Single changes to a minibinder for 7,8-dihydro-8-oxoguanine triphosphatase

The target was 7,8-dihydro-8-oxoguanine triphosphatase.

Target sequence: MAKKTIKCPKCGYEIEIYKNPVPTVDLIIETPEGIVLIERKNPPYGWALPGGFVDYGETLEEAAVREAKEETGLDVELVRQFHAYSDPKRDPRQHTITVVFIAKAHGKPKAADDAKNAQVFKKEEIPFDILAFDHAQILKDYFEGRY

Starting binder: GVTKEEVISLIENRDAEKLEEVNEKYKRQFNQKFLTEIVDYFEENYGDEAEEYLDFFFDAVDKKYDR

Structure prediction before any mutation:
């Protein structure tokens, strides 16, 4: 198990801590008009599935519903867990694992604090070449019916 | 625009202000491909120390993502 050493700020004593992958969730939010994507405010810039980190004390499902509301303003109904993606390099910032949900919502998304924009895309409109993280592969798998 | 080598130098010199400036000025460059190239450089050349450089870098450019 990988470890990192930190110093106590008061006494300078070195302490070992574990380096753990960080759990996240992402949502494929289905609407009658298409799926919802958000435009990122921070690097990596581009479009992405709505999602985020799982807060301490949350289930994956609680995080998914919360992130959908925060980033898109939509109240979603979770349909199922689609698939987990865990390539150590999928997020250039840190080692993340994401659990992707399929969800349904109605209404128009509204961008929130963490998103620059939120829009509904038909399959043909999705800008695959500028999706962040591994989200192009996720949507490819989804549209191909892979999981 | 800004080059990969220029950004690497800014990270090596711990120049947070200039990193923030180039990130704001050249946002479209700081996409997945460019960032992955920066990460790969530090992992290949700094070994165990790469994490400290990369933590510094991402803190500087992703200041709204409080980590």
């Amino acid at each position: 198990m990988a470890k990192k050493t930190i110093k106590c700020p008061k006494c300078g004593y070195e302490i070992e801590i574990y380096k753990n992958p960080v759990p996240t969730v992402d949502l494929i939010i289905e609407t009658p008009e298409g799926i919802v994507l958000i435009e990122r405010k921070n690097p990596p810039y581009g479009w992405a599935l709505p999602g985020g980190f799982v807060d301490y004390g949350e289930t994956l499902e609680e995080a998914a519903v919360r992130e959908a509301k925060e980033e898109t303003g939509l109240d979603v109904e979770l349909v199922r867990q689609f698939h987990a993606y865990s390539d150590p390099k999928r997020d250039p910032r840190q080692h993340t694992i994401t659990v992707v949900f399929i969800a349904k919502a109605h209404g128009k998304p509204k961008a929130a604090d963490d998103a620059k924009n939120a829009q509904v895309f038909k399959k043909e409109e999705i800008p695959f070449d500028i999706l962040a993280f591994d989200h192009a592969q996720i949507l490819k798998d989804y549209f191909e019916g892979r999981y | 625009g800004v080059t990969k080598e220029e950004v690497i130098s800014l990270i090596e010199n711990r120049d947070a202000e200039k990193l923030e400036e180039v990130n704001e000025k050249y946002k479209r460059q700081f996409n997945q491909k460019f960032l992955t190239e920066i990460v790969d450089y530090f992992e290949e050349n700094y070994g165990d120390e790469a994490e400290e450089y990369l933590d510094f870098f991402f803190d500087a450019v992703d200041k709204k993502y409080d980590r």

All structures and binding outcomes described here were computed predictions, and none was measured in the laboratory.

The first step, K27R in the binder's second helix, was predicted to be strongly deleterious. The lysine had rested against target Y45, whereas the arginine variant could not be placed reliably on the target. Both residues are positively charged, so the difference may have lain in shape, since arginine ends in a broad, flat group where lysine has a small amine. The starting binder remained the parent sequence.

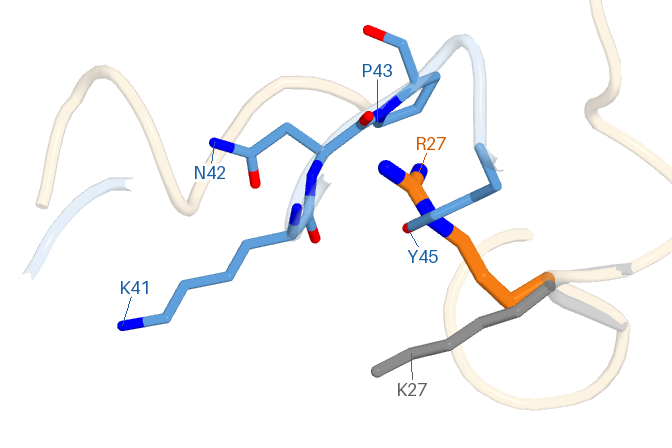
K27R overlaid on the parent pose, with the old side chain in gray, the new one in orange and target K41, N42, P43 and Y45 in blue. Only one of the repeated predictions is pictured each time, with dashes for its possible hydrogen bonds; the description keeps to bonds found in a majority of the models.

E43L, in the third helix, had a large negative predicted effect. The glutamate had formed a salt bridge with target K89, and with leucine there was no dependable model of the complex. Leucine cannot pair with a lysine's charge, which suggested that the acidic group mattered here.

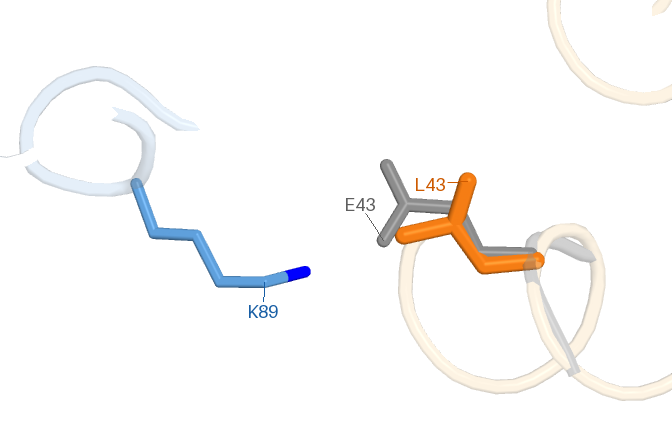
E43L overlaid on the parent pose beside target K89.

Next came N31F, in the loop after the second helix, and it was predicted to be highly deleterious. The asparagine had only grazed target P44 and Y45, yet the variant had no convincing binding mode. So little contact did not explain the result, though asparagine tolerates unusual backbone angles and may have helped shape the loop.

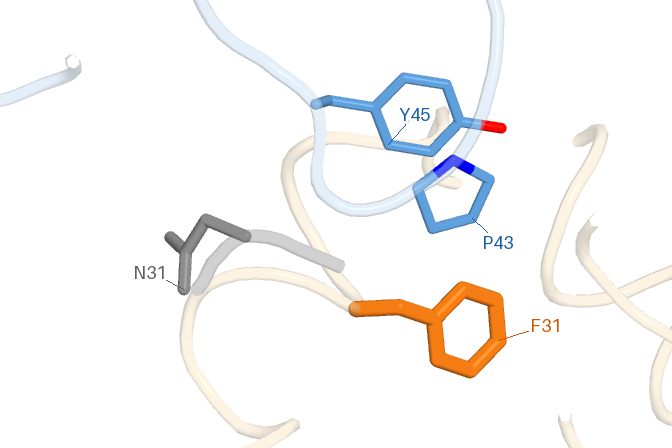
N31F on the parent pose, near target P43 and Y45.

For the neighbouring change F30E, the predicted effect was strongly negative. The phenylalanine had lain against target Y45 while the backbones of the two residues shared a hydrogen bond. With glutamate, the binder's placement became uncertain. Glutamate has the same backbone groups, so the likelier cause was the exchange of an aromatic partner for a charge that prefers water.

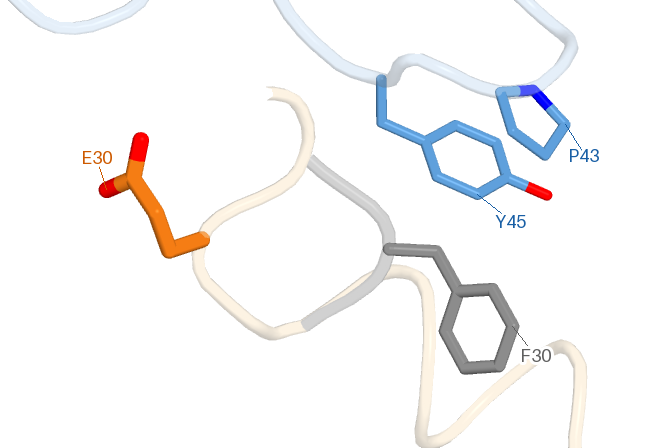
F30E on the parent pose, with target P43 and Y45.

F58D, in the fourth helix, was predicted to be severely deleterious. The ring had covered target P92 and R93, and no reliable complex emerged without it. A proline ring and the stem of an arginine offer nonpolar surface, which a short, charged aspartate was probably unable to bury.

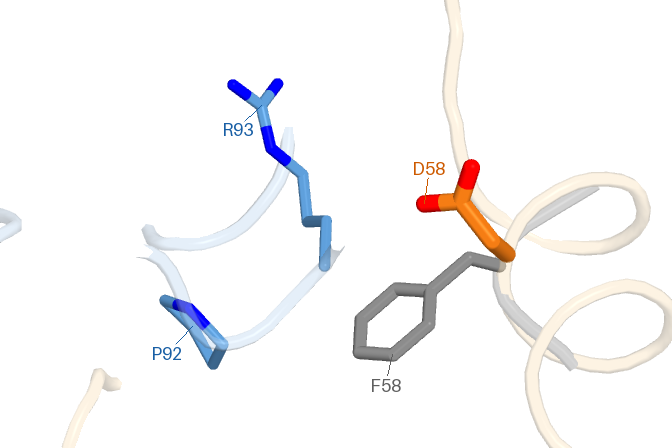
F58D superimposed on the parent pose at target P92 and R93.

The step D62L, in the binder's C-terminal tail, had a sharply negative predicted effect. The aspartate had made a salt bridge with target R93, while the leucine variant lacked a well-defined position on the target. Leucine removed both the charge and the side chain's ability to hydrogen-bond, and this step alone could not separate the two.

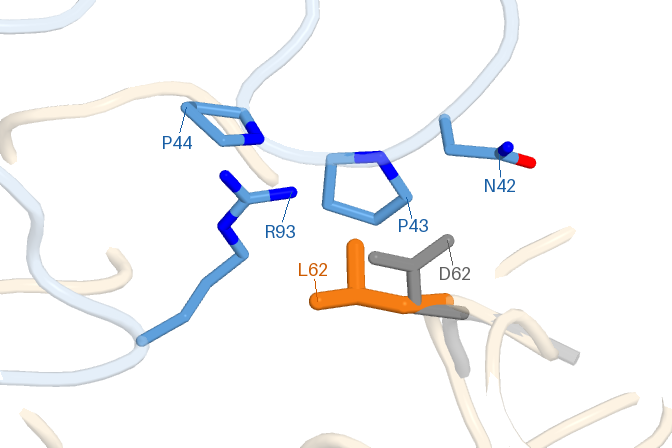
D62L on the parent pose, among target N42, P43, P44 and R93.

D48E, in the loop between the third and fourth helices, was predicted to be strongly deleterious. The aspartate had made no consistent contact with the target, and glutamate only lengthened it by a methylene group. Even so, the complex could no longer be modelled with confidence. The contacts offered no explanation.

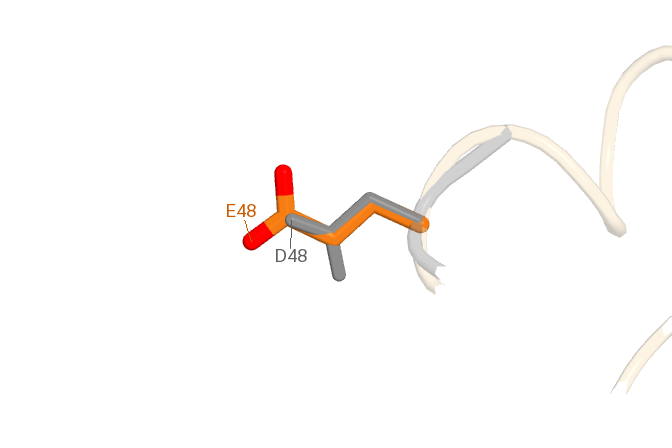
D48E on the parent pose, with no target residue near enough to show.

R67Y, at the binder's C-terminus, was predicted to be beneficial. The arginine had leaned on target F53. The tyrosine kept that partner and also settled against target T24, D26, G51, G52 and F133, a surface built mostly from strands. It hydrogen-bonded to target D26, and its backbone bonded to target R40, although binder Y65 lost its own contact with F53. Tyrosine probably suited this spot because a flat ring can lie close over glycines while its hydroxyl reaches a carboxylate. R67Y was carried into the parent sequence.

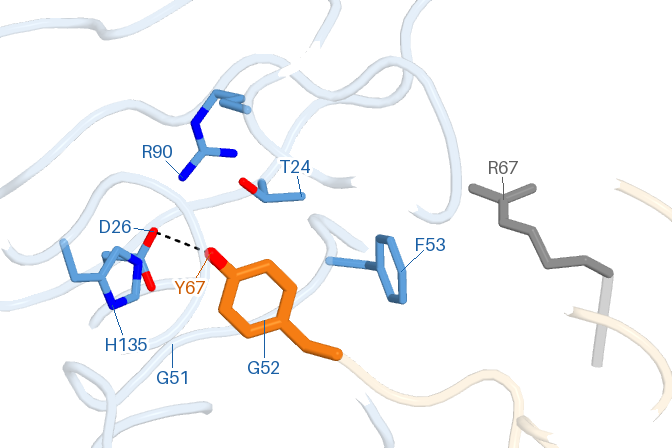
R67Y with the old binder overlaid on the new pose, showing target T24, D26, G51, G52, F53, R90 and H135.

On this new parent sequence, F58Q had a large negative predicted effect. The phenylalanine had sat over target P92 and R93, and the glutamine variant found no trustworthy placement. Glutamine is neutral and longer than aspartate, so charge alone could not account for both results at this position. Loss of the large nonpolar ring was the simpler reading.

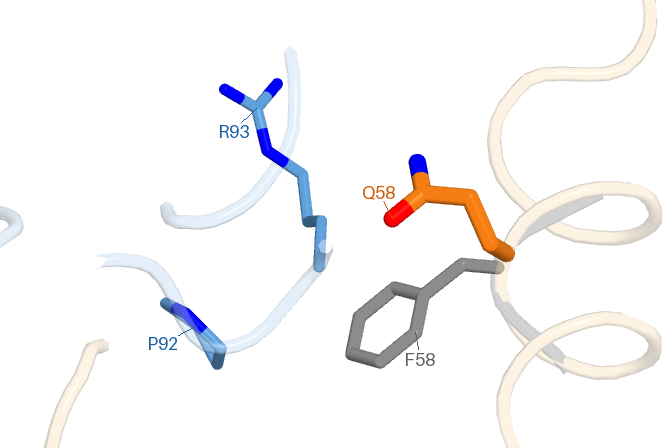
F58Q on the parent pose, next to target P92 and R93.

L35R, in the third helix, was predicted to be highly deleterious. The leucine had nestled among target P43, P44 and P92, and the arginine left the binding mode in doubt. Those prolines form a nonpolar patch with no side-chain hydrogen-bond partners, which was probably a poor home for a long, charged residue.

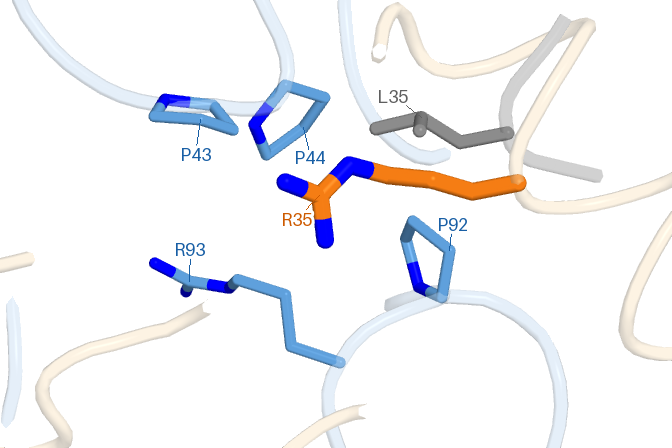
L35R with target P43, P44, P92 and R93.

The predicted effect of N31W was strongly negative. Where asparagine had lightly brushed target P44 and Y45, tryptophan gave no reliable complex. It echoed the phenylalanine result, but two large aromatic residues could not distinguish a problem of bulk from a need for asparagine itself.

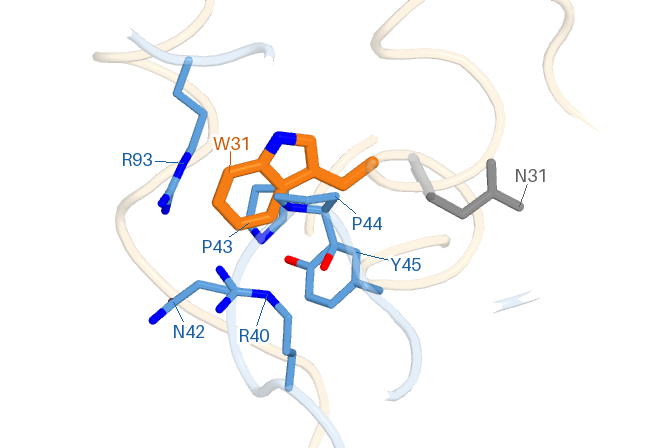
N31W on the parent pose, surrounded by target R40, N42, P43, P44, Y45 and R93.

N31M followed and was predicted to be severely deleterious. Methionine is slimmer and more flexible than either ring, yet putting it in place of the asparagine at the edge of target P44 and Y45 again left the binder without a clear position. Aromatic bulk was therefore unlikely to be the whole problem.

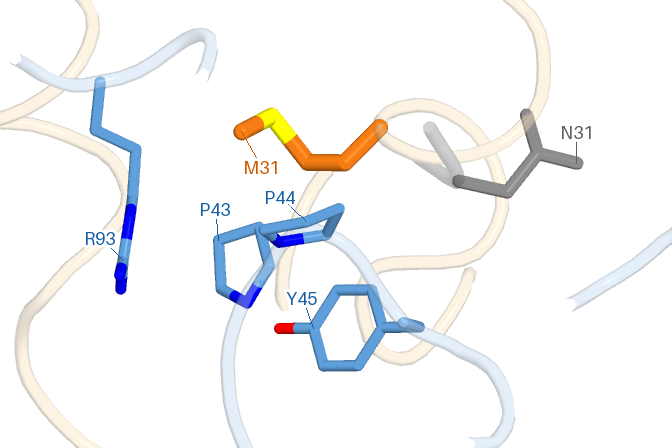
N31M on the parent pose, with target P43, P44, Y45 and R93.

The change K27H had a positive predicted effect. Histidine lay against target Y45 as lysine had, and the differences appeared in the tail. Binder D62 and the backbone of binder K63 gained hydrogen bonds to target N42, while binder Y67 stopped packing against target D26 but kept its hydrogen bond there. A compact aromatic ring may have matched Y45 better and subtly reseated the binder, though the contacts did not show how the two regions were linked. K27H joined R67Y in the parent sequence.

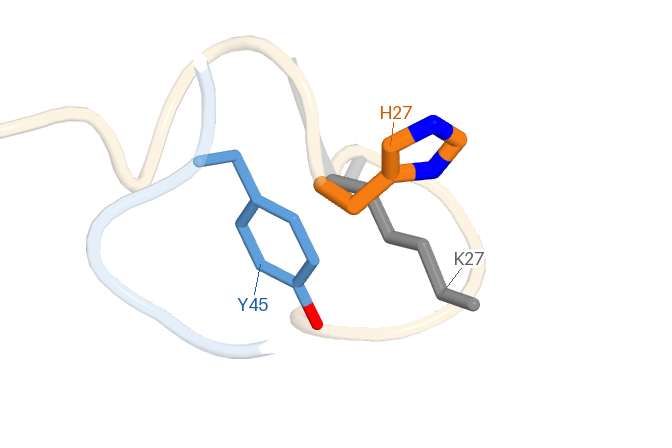
K27H beside target Y45.

H27R, at the same position, was predicted to be deleterious. Arginine preserved the contact with target Y45 and added a hydrogen bond to the backbone of target K41, but it brought a positive charge close to target K116. The bonds from binder D62 and K63 to target N42 disappeared, as did one from the backbone of binder Y67 to target R93. Repulsion and a less well anchored tail plausibly outweighed the local gain, in keeping with arginine's earlier showing here.

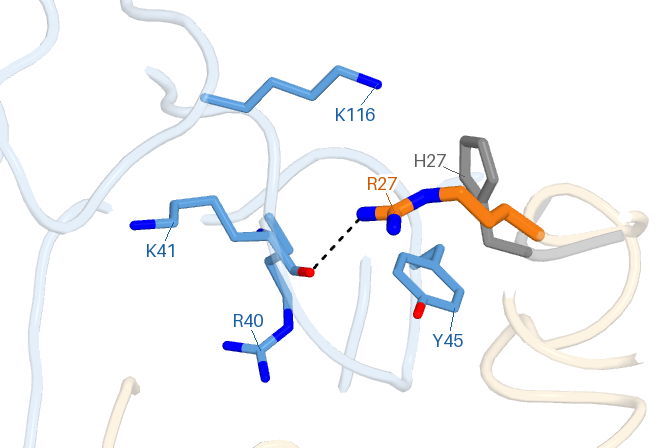
H27R with target R40, K41, Y45 and K116.

With H27V, the predicted effect was negative and large. Histidine had reached target Y45, whereas the valine variant could not be positioned with any certainty. Valine is short, branches near the backbone and favors helices poorly, so it may have fallen short of the tyrosine or disturbed the second helix. Histidine stayed.

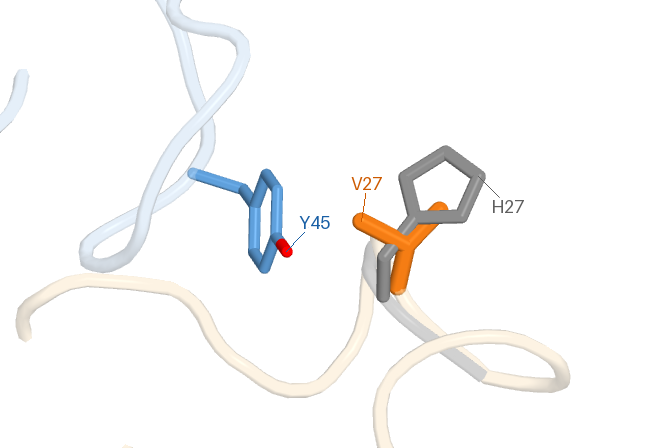
H27V overlaid on the parent pose at target Y45.

D62S was predicted to be beneficial. The aspartate had both hydrogen-bonded to target N42 and paired with target R93. Serine gave up the salt bridge but kept the hydrogen bond, and the backbone of binder D66 gained its own bond to N42. Set beside the earlier leucine result, this suggested that the position needed a small polar group more than a negative charge, although the two changes were made in different parent sequences. D62S was carried forward.

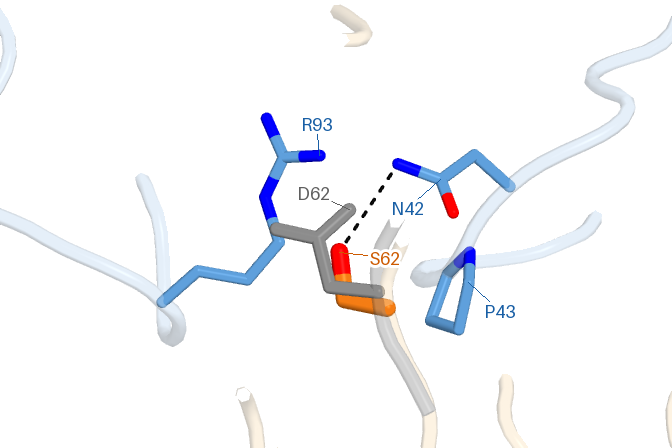
D62S with target N42, P43 and R93.

N31V was predicted to be strongly deleterious. The asparagine had still made only glancing contact with target P44 and Y45, and valine yielded no credible binding mode. Valine is close to asparagine in size, so bulk could not explain every result here. All four replacements were hydrophobic, which pointed to a role for asparagine's polarity or backbone preferences, though the contacts could not confirm it.

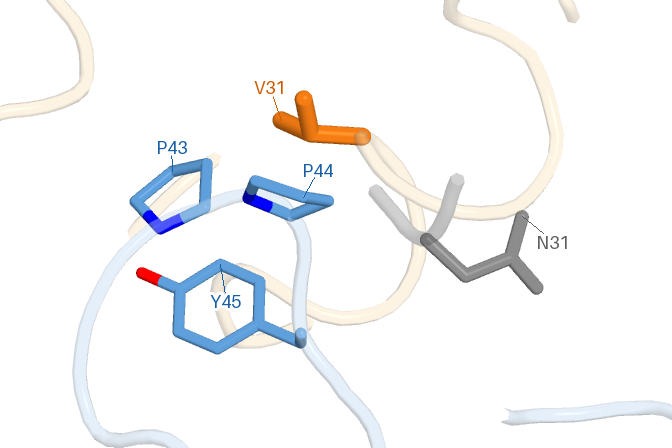
N31V on the parent pose, near target P43, P44 and Y45.

The best design overall was K27H+D62S+R67Y. Its predicted improvement over the starting binder was large, and its interface was modelled with confidence.

Final binder: GVTKEEVISLIENRDAEKLEEVNEKYHRQFNQKFLTEIVDYFEENYGDEAEEYLDFFFDAVSKKYDY

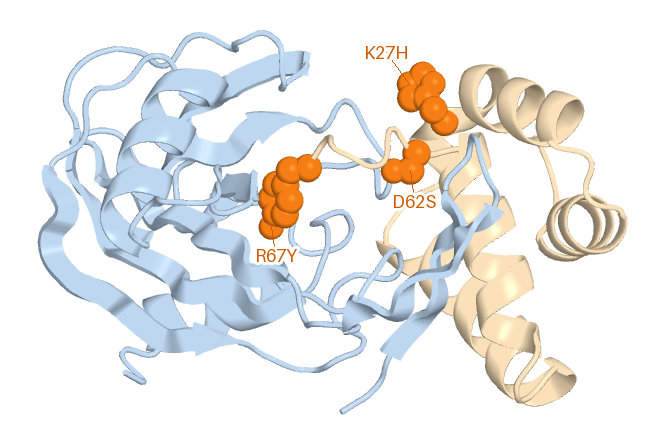
The final complex, with the target in pale blue, the binder in pale orange and the side chains from K27H+D62S+R67Y as orange spheres.

Taken together, the predictions favored aromatic or nonpolar side chains on three patches of the target. Binder H27 and F30 lay against target Y45, binder L35 and F58 covered the surface around target P43, P44 and P92, and binder Y67 filled the site by target G51, G52 and F53 while bonding to target D26. Around these, they favored glutamate at binder position 43 facing target K89, and a small hydrogen-bonding residue at position 62 facing target N42. Binder N23, Q32, V39, D40 and E51 also made contacts but were never varied.

The predictions disfavored charged replacements at binder positions 30 and 35, polar ones at 58, leucine at 43 or 62, and arginine or valine at 27. They also favored keeping the binder's loop residues N31 and D48, where even a lack of close contact with the target did not make the tested changes safe.